Substitutions in a nanobody against an actinomycete ABM domain-containing protein

Target, the ABM domain-containing protein from Actinomycetes: MDRPCTLTSWRVLPGQVDAFLDTARQLAEVLRQLPGAPGNLTLIQSVEDPAVFHSIGWFHSEGELEAMRRDTAARQLLEHLVTLSAECRPSAHRVIYPDR

Starting nanobody, numbered sequentially along the chain: QVQLQESGGGLVQAGGSLRLSCAASGRIESLNVMGWYRQAPGKERELVATISRSGTPMYADSVRGRFTIARDNAKNTVYLQMNSLNPEDTAVYYCNALRIGEDLTEVTSYWGQGTQVTVSS

Co-folded model of the target and the binder:
Amino acid sequence: MDRPCTLTSWRVLPGQVDAFLDTARQLAEVLRQLPGAPGNLTLIQSVEDPAVFHSIGWFHSEGELEAMRRDTAARQLLEHLVTLSAECRPSAHRVIYPDR
Amino acid sequence: QVQLQESGGGLVQAGGSLRLSCAASGRIESLNVMGWYRQAPGKERELVATISRSGTPMYADSVRGRFTIARDNAKNTVYLQMNSLNPEDTAVYYCNALRIGEDLTEVTSYWGQGTQVTVSS
Repeated sequence: MDRPCTLTSWRVLPGQVDAFLDTARQLAEVLRQLPGAPGNLTLIQSVEDPAVFHSIGWFHSEGELEAMRRDTAARQLLEHLVTLSAECRPSAHRVIYPDR
Repeated sequence: QVQLQESGGGLVQAGGSLRLSCAASGRIESLNVMGWYRQAPGKERELVATISRSGTPMYADSVRGRFTIARDNAKNTVYLQMNSLNPEDTAVYYCNALRIGEDLTEVTSYWGQGTQVTVSS
């Protein structure tokens, strides 16, 4: 019931937004293929600062979140997102009330 | 608690080669990614190349095929071999190292002081 999620705030380096978006798309695909219960990635961009993005990783359980953290492809893609960014502020959360 | 010291910069003619080195010291055993960035006068800092702890490299399109990044874990050193240099490669080159926590809630970035690379025509 209380699904875990991750929230990461990013400020992407100039000229790197296209690479960042491509890498995030690849990460979303890896999350959908996780064994057991697939994860999902939501990525939003600030209207006020187009270099600023927020990503939300949605997982079925703590087990699937841990599977992502140990997945070699997912970890490499996350590391690449970090290298394309001037700032990265990750955090972990629980879904309290999903209006869907 | 991590210090990065670059070396190997200098002046070179177009078409030439240089090898940059970055020696890491301090608490280096958990550095996830090391890499090189550069900043030319009047421009913003840009990614050049990175290498993961496992040795997987990644390159900016502008340097792919000309630059090679390598990591020597025994010496705690990362190298950037730069071939076929042109004047557009002129910049201060900065070494970078990233520590990413196991639960992904902590990201720490370490930077060197920079080394000047100047490519004359």

All structures and binding effects here are computed predictions, and none has been measured.

1. The first mutant is T50→A, in CDR2, where the threonine rests against target T83. It is predicted to underperform the reference, meaning the best design so far, here the starting nanobody. No reliable binding pose emerges, possibly because alanine is too short to reach T83.

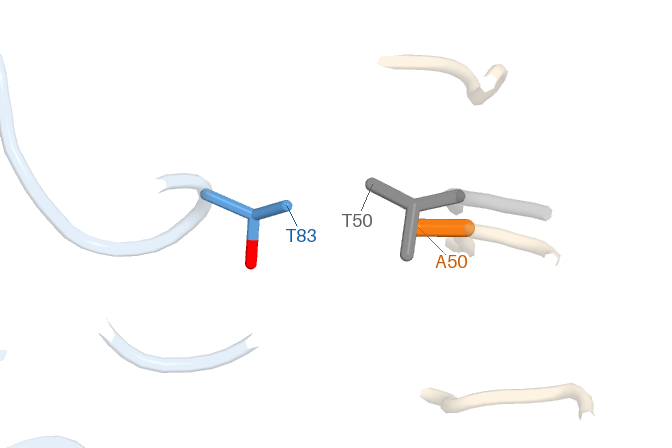
T50→A beside target T83, with the old side chain gray, the new one orange and target residues blue. Throughout, dashed lines are the polar contacts of just the one model drawn; a bond that most other predictions lack is treated as absent in the text.

2. D103→S and L104→T come together in CDR3. D103 makes a backbone hydrogen bond with target R69, and L104 grazes target M68, R69, R75, L78 and P90. The pair hurts predicted binding. The pose becomes uncertain, and neither substitution can be singled out as the cause.

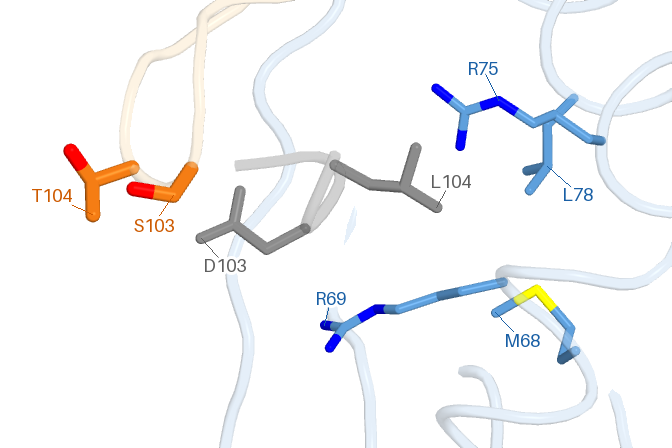
D103→S and L104→T, laid onto the reference pose, with target M68, R69, R75 and L78.

3. N32→L in CDR1 is paired with T50→F. N32 brushes target R75 and E79, while T50 meets target T83. Predicted binding is severely impaired, and the mutant has no dependable pose. Leucine may be ill suited to charged neighbours, or phenylalanine may crowd T83.

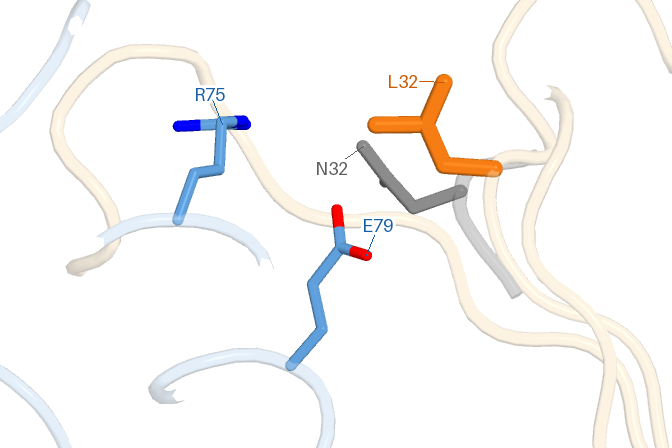
N32→L, laid onto the reference pose, with target R75 and E79.

4. E102→G and D103→F remove acidic side chains from CDR3. E102 lightly contacts target R69 and R75, and D103 has its backbone bond to R69. The mutant is expected to stick about as well as before, so the reference stays. Both new residues only skim R69, suggesting that neither the charges nor that bond is essential.

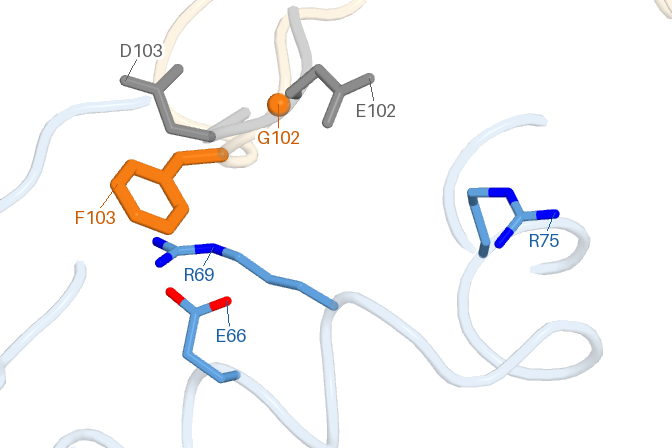
E102→G and D103→F near target E66, R69 and R75.

5. N32→D places a negative charge where the asparagine brushes target R75 and E79. It leaves the predicted hold looser than that of the reference. Repulsion from E79 might outweigh attraction to R75 in this background, but there is no trustworthy pose to check.

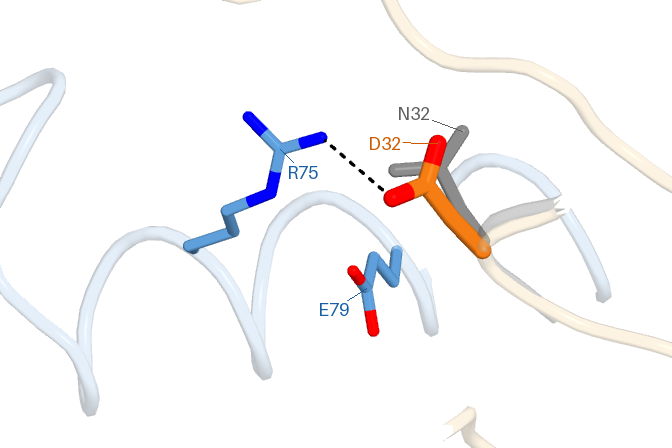
N32→D with target R75 and E79.

6. S109→F alters a CDR3 serine that has no lasting contact with the target. Predicted affinity goes up, and this mutant becomes the reference. The ring lies against target V82, A86, E87 and C88, and binder L98 now reaches target T83. Phenylalanine probably covers partly nonpolar surface that serine leaves unused.

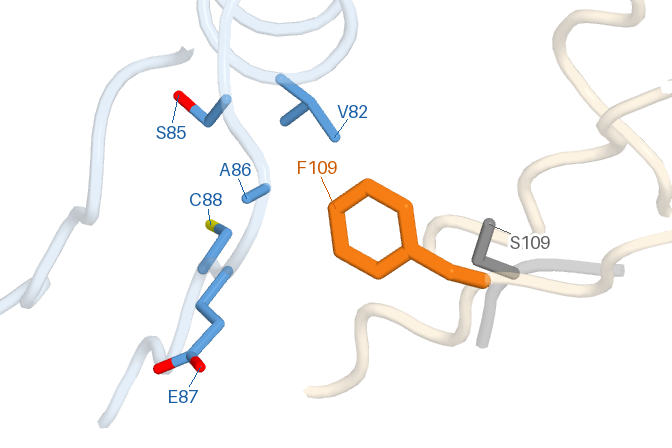
S109→F with target V82, S85, A86, E87 and C88.

7. V107→A trims a CDR3 valine nestled against target V82, C88 and P90. The mutant is predicted to fall far short of the reference. It finds no convincing pose, which suggests that the valine's methyl groups are needed to fill this hydrophobic patch.

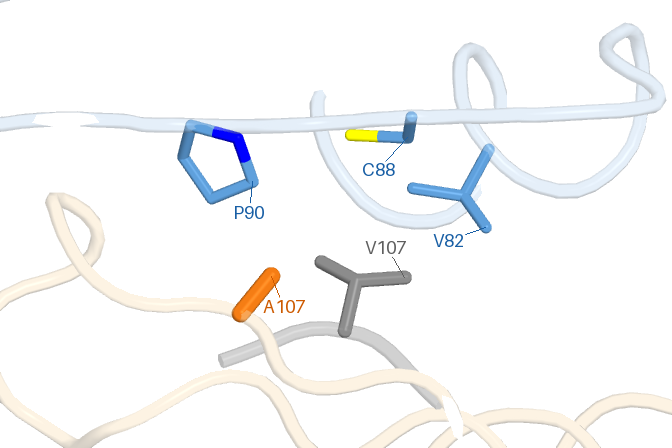
V107→A with target V82, C88 and P90.

8. N32→P replaces an asparagine that, in the present reference, just grazes target E79. It badly hurts predicted binding and leaves the pose unresolved. So light a contact hardly explains the loss; proline, with its constrained backbone and missing amide hydrogen, may distort CDR1.

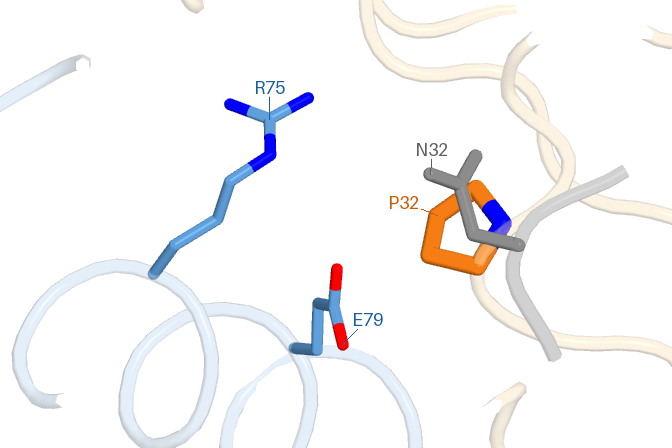
N32→P with target R75 and E79.

9. L98→I and L104→Q are combined in CDR3. L98 sits against target V82 and T83, and L104 against target M68, R69 and L78. Predicted binding is essentially preserved, and neither substitution is kept. I98 retains the same partners, as might be expected of a similar hydrophobe, while Q104 keeps only R69, apparently at little cost.

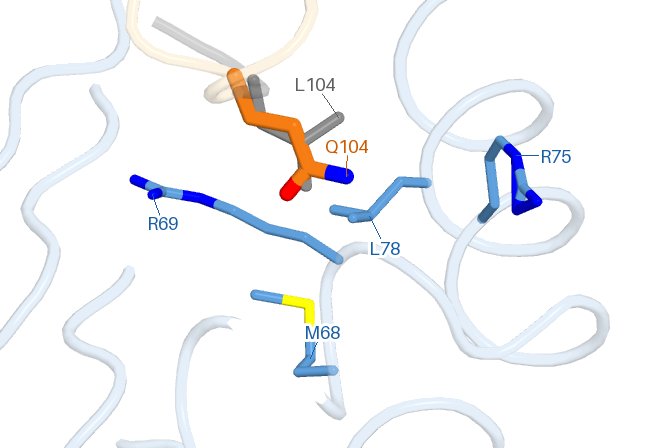
L104→Q with target M68, R69, R75 and L78.

10. I100→L moves the branch point of a CDR3 side chain that touches target E79 and V82. This makes the binder stick less tightly in the prediction. L100 keeps E79 but loses V82, and binder L98 loses target T83. Since the isomers are equally large, shape is the likely explanation.

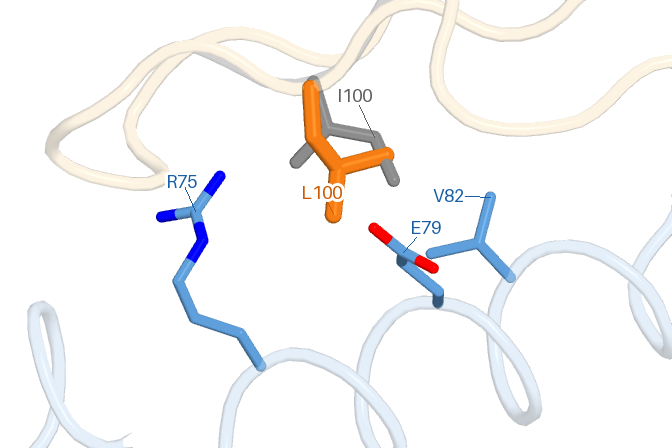
I100→L with target R75, E79 and V82.

11. T105→R lengthens a CDR3 residue in glancing contact with target R69 and P90. The predicted hold stays much as it was, and the reference is unchanged. The arginine reaches target A92, a peripheral contact that seems to add little.

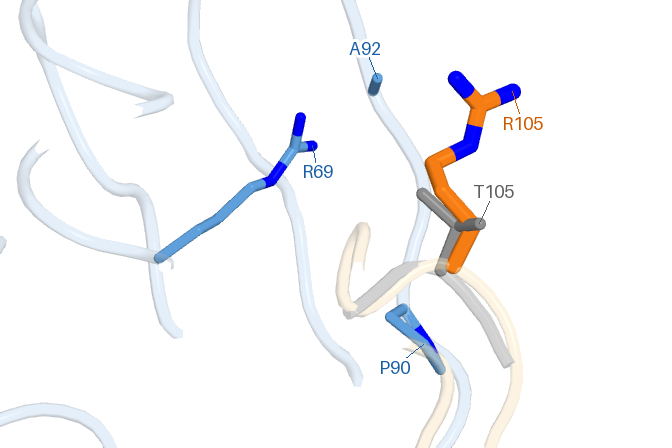
T105→R with target R69, P90 and A92.

12. M58→H changes the CDR2 residue lying against target H80. Computed affinity goes up, making this the new reference, with F109 retained. H58 still meets H80, and binder framework residue L47 now contacts target T83. The compact ring may fit H80 better than flexible methionine and let the neighbouring framework settle closer.

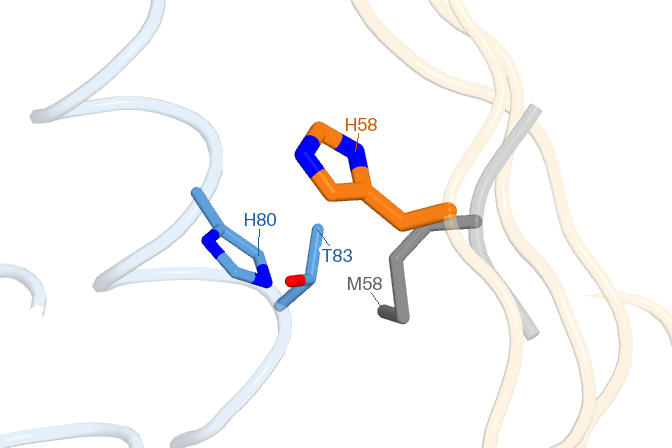
M58→H with target H80 and T83.

13. N32→D and L104→Q are now tried together. N32 lightly contacts target R75 and E79, and L104 leans on target M68 and R69. The mutant is predicted to perform like the reference and is not kept. D32 forms a salt bridge with R75 but sits near the like charge of E79, effects that may cancel. Q104 meets R69 and target L78, and binder E102 loses a backbone hydrogen bond to R75. The penalty seen earlier for N32→D thus appears to depend on context.

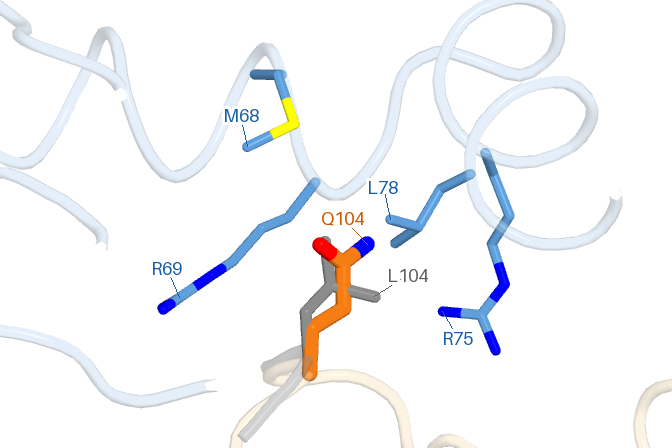
L104→Q with target M68, R69, R75 and L78.

14. L98→R introduces a charge where leucine fits against target V82 and T83. It sharply hurts predicted binding, and no credible pose remains. Given that isoleucine is tolerated here, the site probably needs a compact hydrophobe and cannot bury a long, charged side chain.

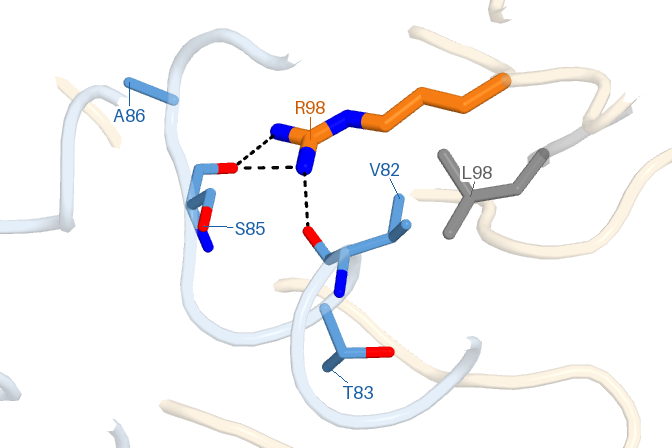
L98→R with target V82, T83, S85 and A86.

15. G101→S and D103→E alter CDR3 residues that make backbone hydrogen bonds with target R75 and R69, respectively. Predicted binding is improved, and both substitutions pass into the reference. E103 keeps the bond to R69, but S101 only skims R75, and binder I100 loses target V82. These contacts do not explain the gain, and neither substitution can be credited alone.

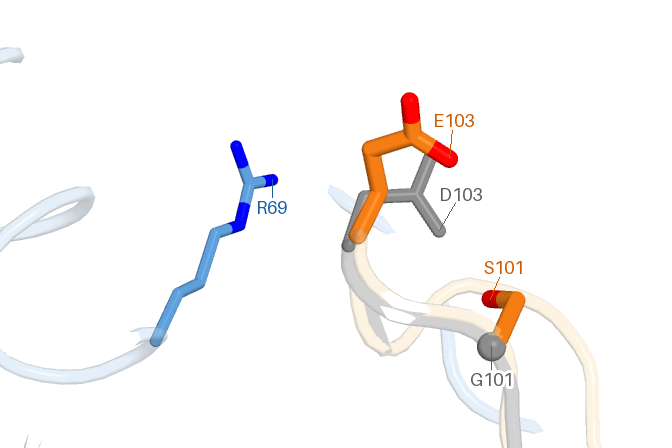
G101→S and D103→E near target R69.

16. T50→Q is paired with E102→V. T50 rests on target T83, and E102 brushes target R69 and R75. The binder is expected to stick far less tightly, and its pose is undetermined. Suspicion falls on position 50, since every mutant altering it loses ground and E102 has been replaced before without harm, but valine could also contribute.

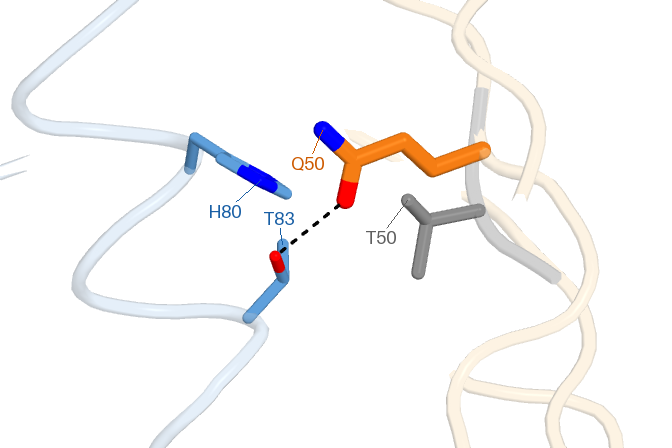
T50→Q with target H80 and T83.

17. T56→I changes a CDR2 threonine that only just reaches target Q76. It leaves the predicted hold about as it was and is not kept. Isoleucine makes fuller contact with Q76, but a hydrophobe probably gains little against this polar residue at the rim.

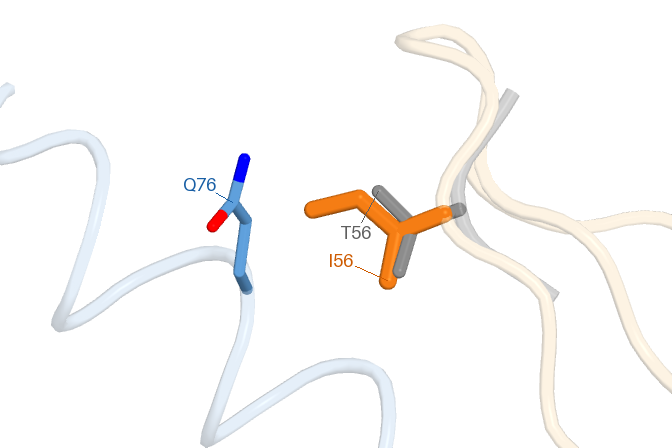
T56→I beside target Q76.

The best design overall is mutant 15, which carries M58→H, G101→S, D103→E and S109→F. It has a confidently modelled interface and is predicted to bind far better than the starting nanobody.

Final sequence: QVQLQESGGGLVQAGGSLRLSCAASGRIESLNVMGWYRQAPGKERELVATISRSGTPHYADSVRGRFTIARDNAKNTVYLQMNSLNPEDTAVYYCNALRISEELTEVTFYWGQGTQVTVSS

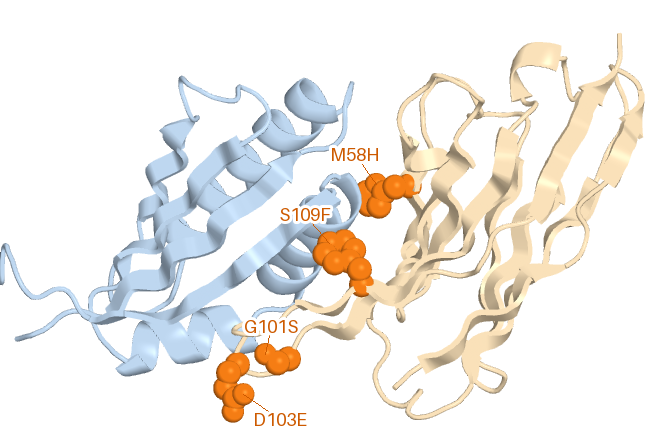
The final complex, with the target pale blue, the binder pale orange and side chains that differ from the start as orange spheres.

The predictions favor close hydrophobic coverage of target V82 and T83, on a helix, and of the nearby strand residues C88 and P90. On the binder, that means leucine or isoleucine at 98, valine at 107 and phenylalanine at 109. They also favor threonine at 50 against target T83, isoleucine at 100 against target E79, and histidine at 58 against target H80. Binder V33, Y37 and E44 contribute contacts too, including a hydrogen bond from Y37 to the backbone of target T83, but go untested.

Binder positions 56 and 102 to 105 appear more forgiving, although some paired substitutions involving 102 to 104 lower predicted binding. Serine at 101 with glutamate at 103 is favored as a pair, and nothing tried at 32 improves on asparagine. The predictions argue against shrinking binder V107 or T50 to alanine, a charged arginine at 98, leucine at 100 and proline at 32, and less certainly against larger side chains at 50.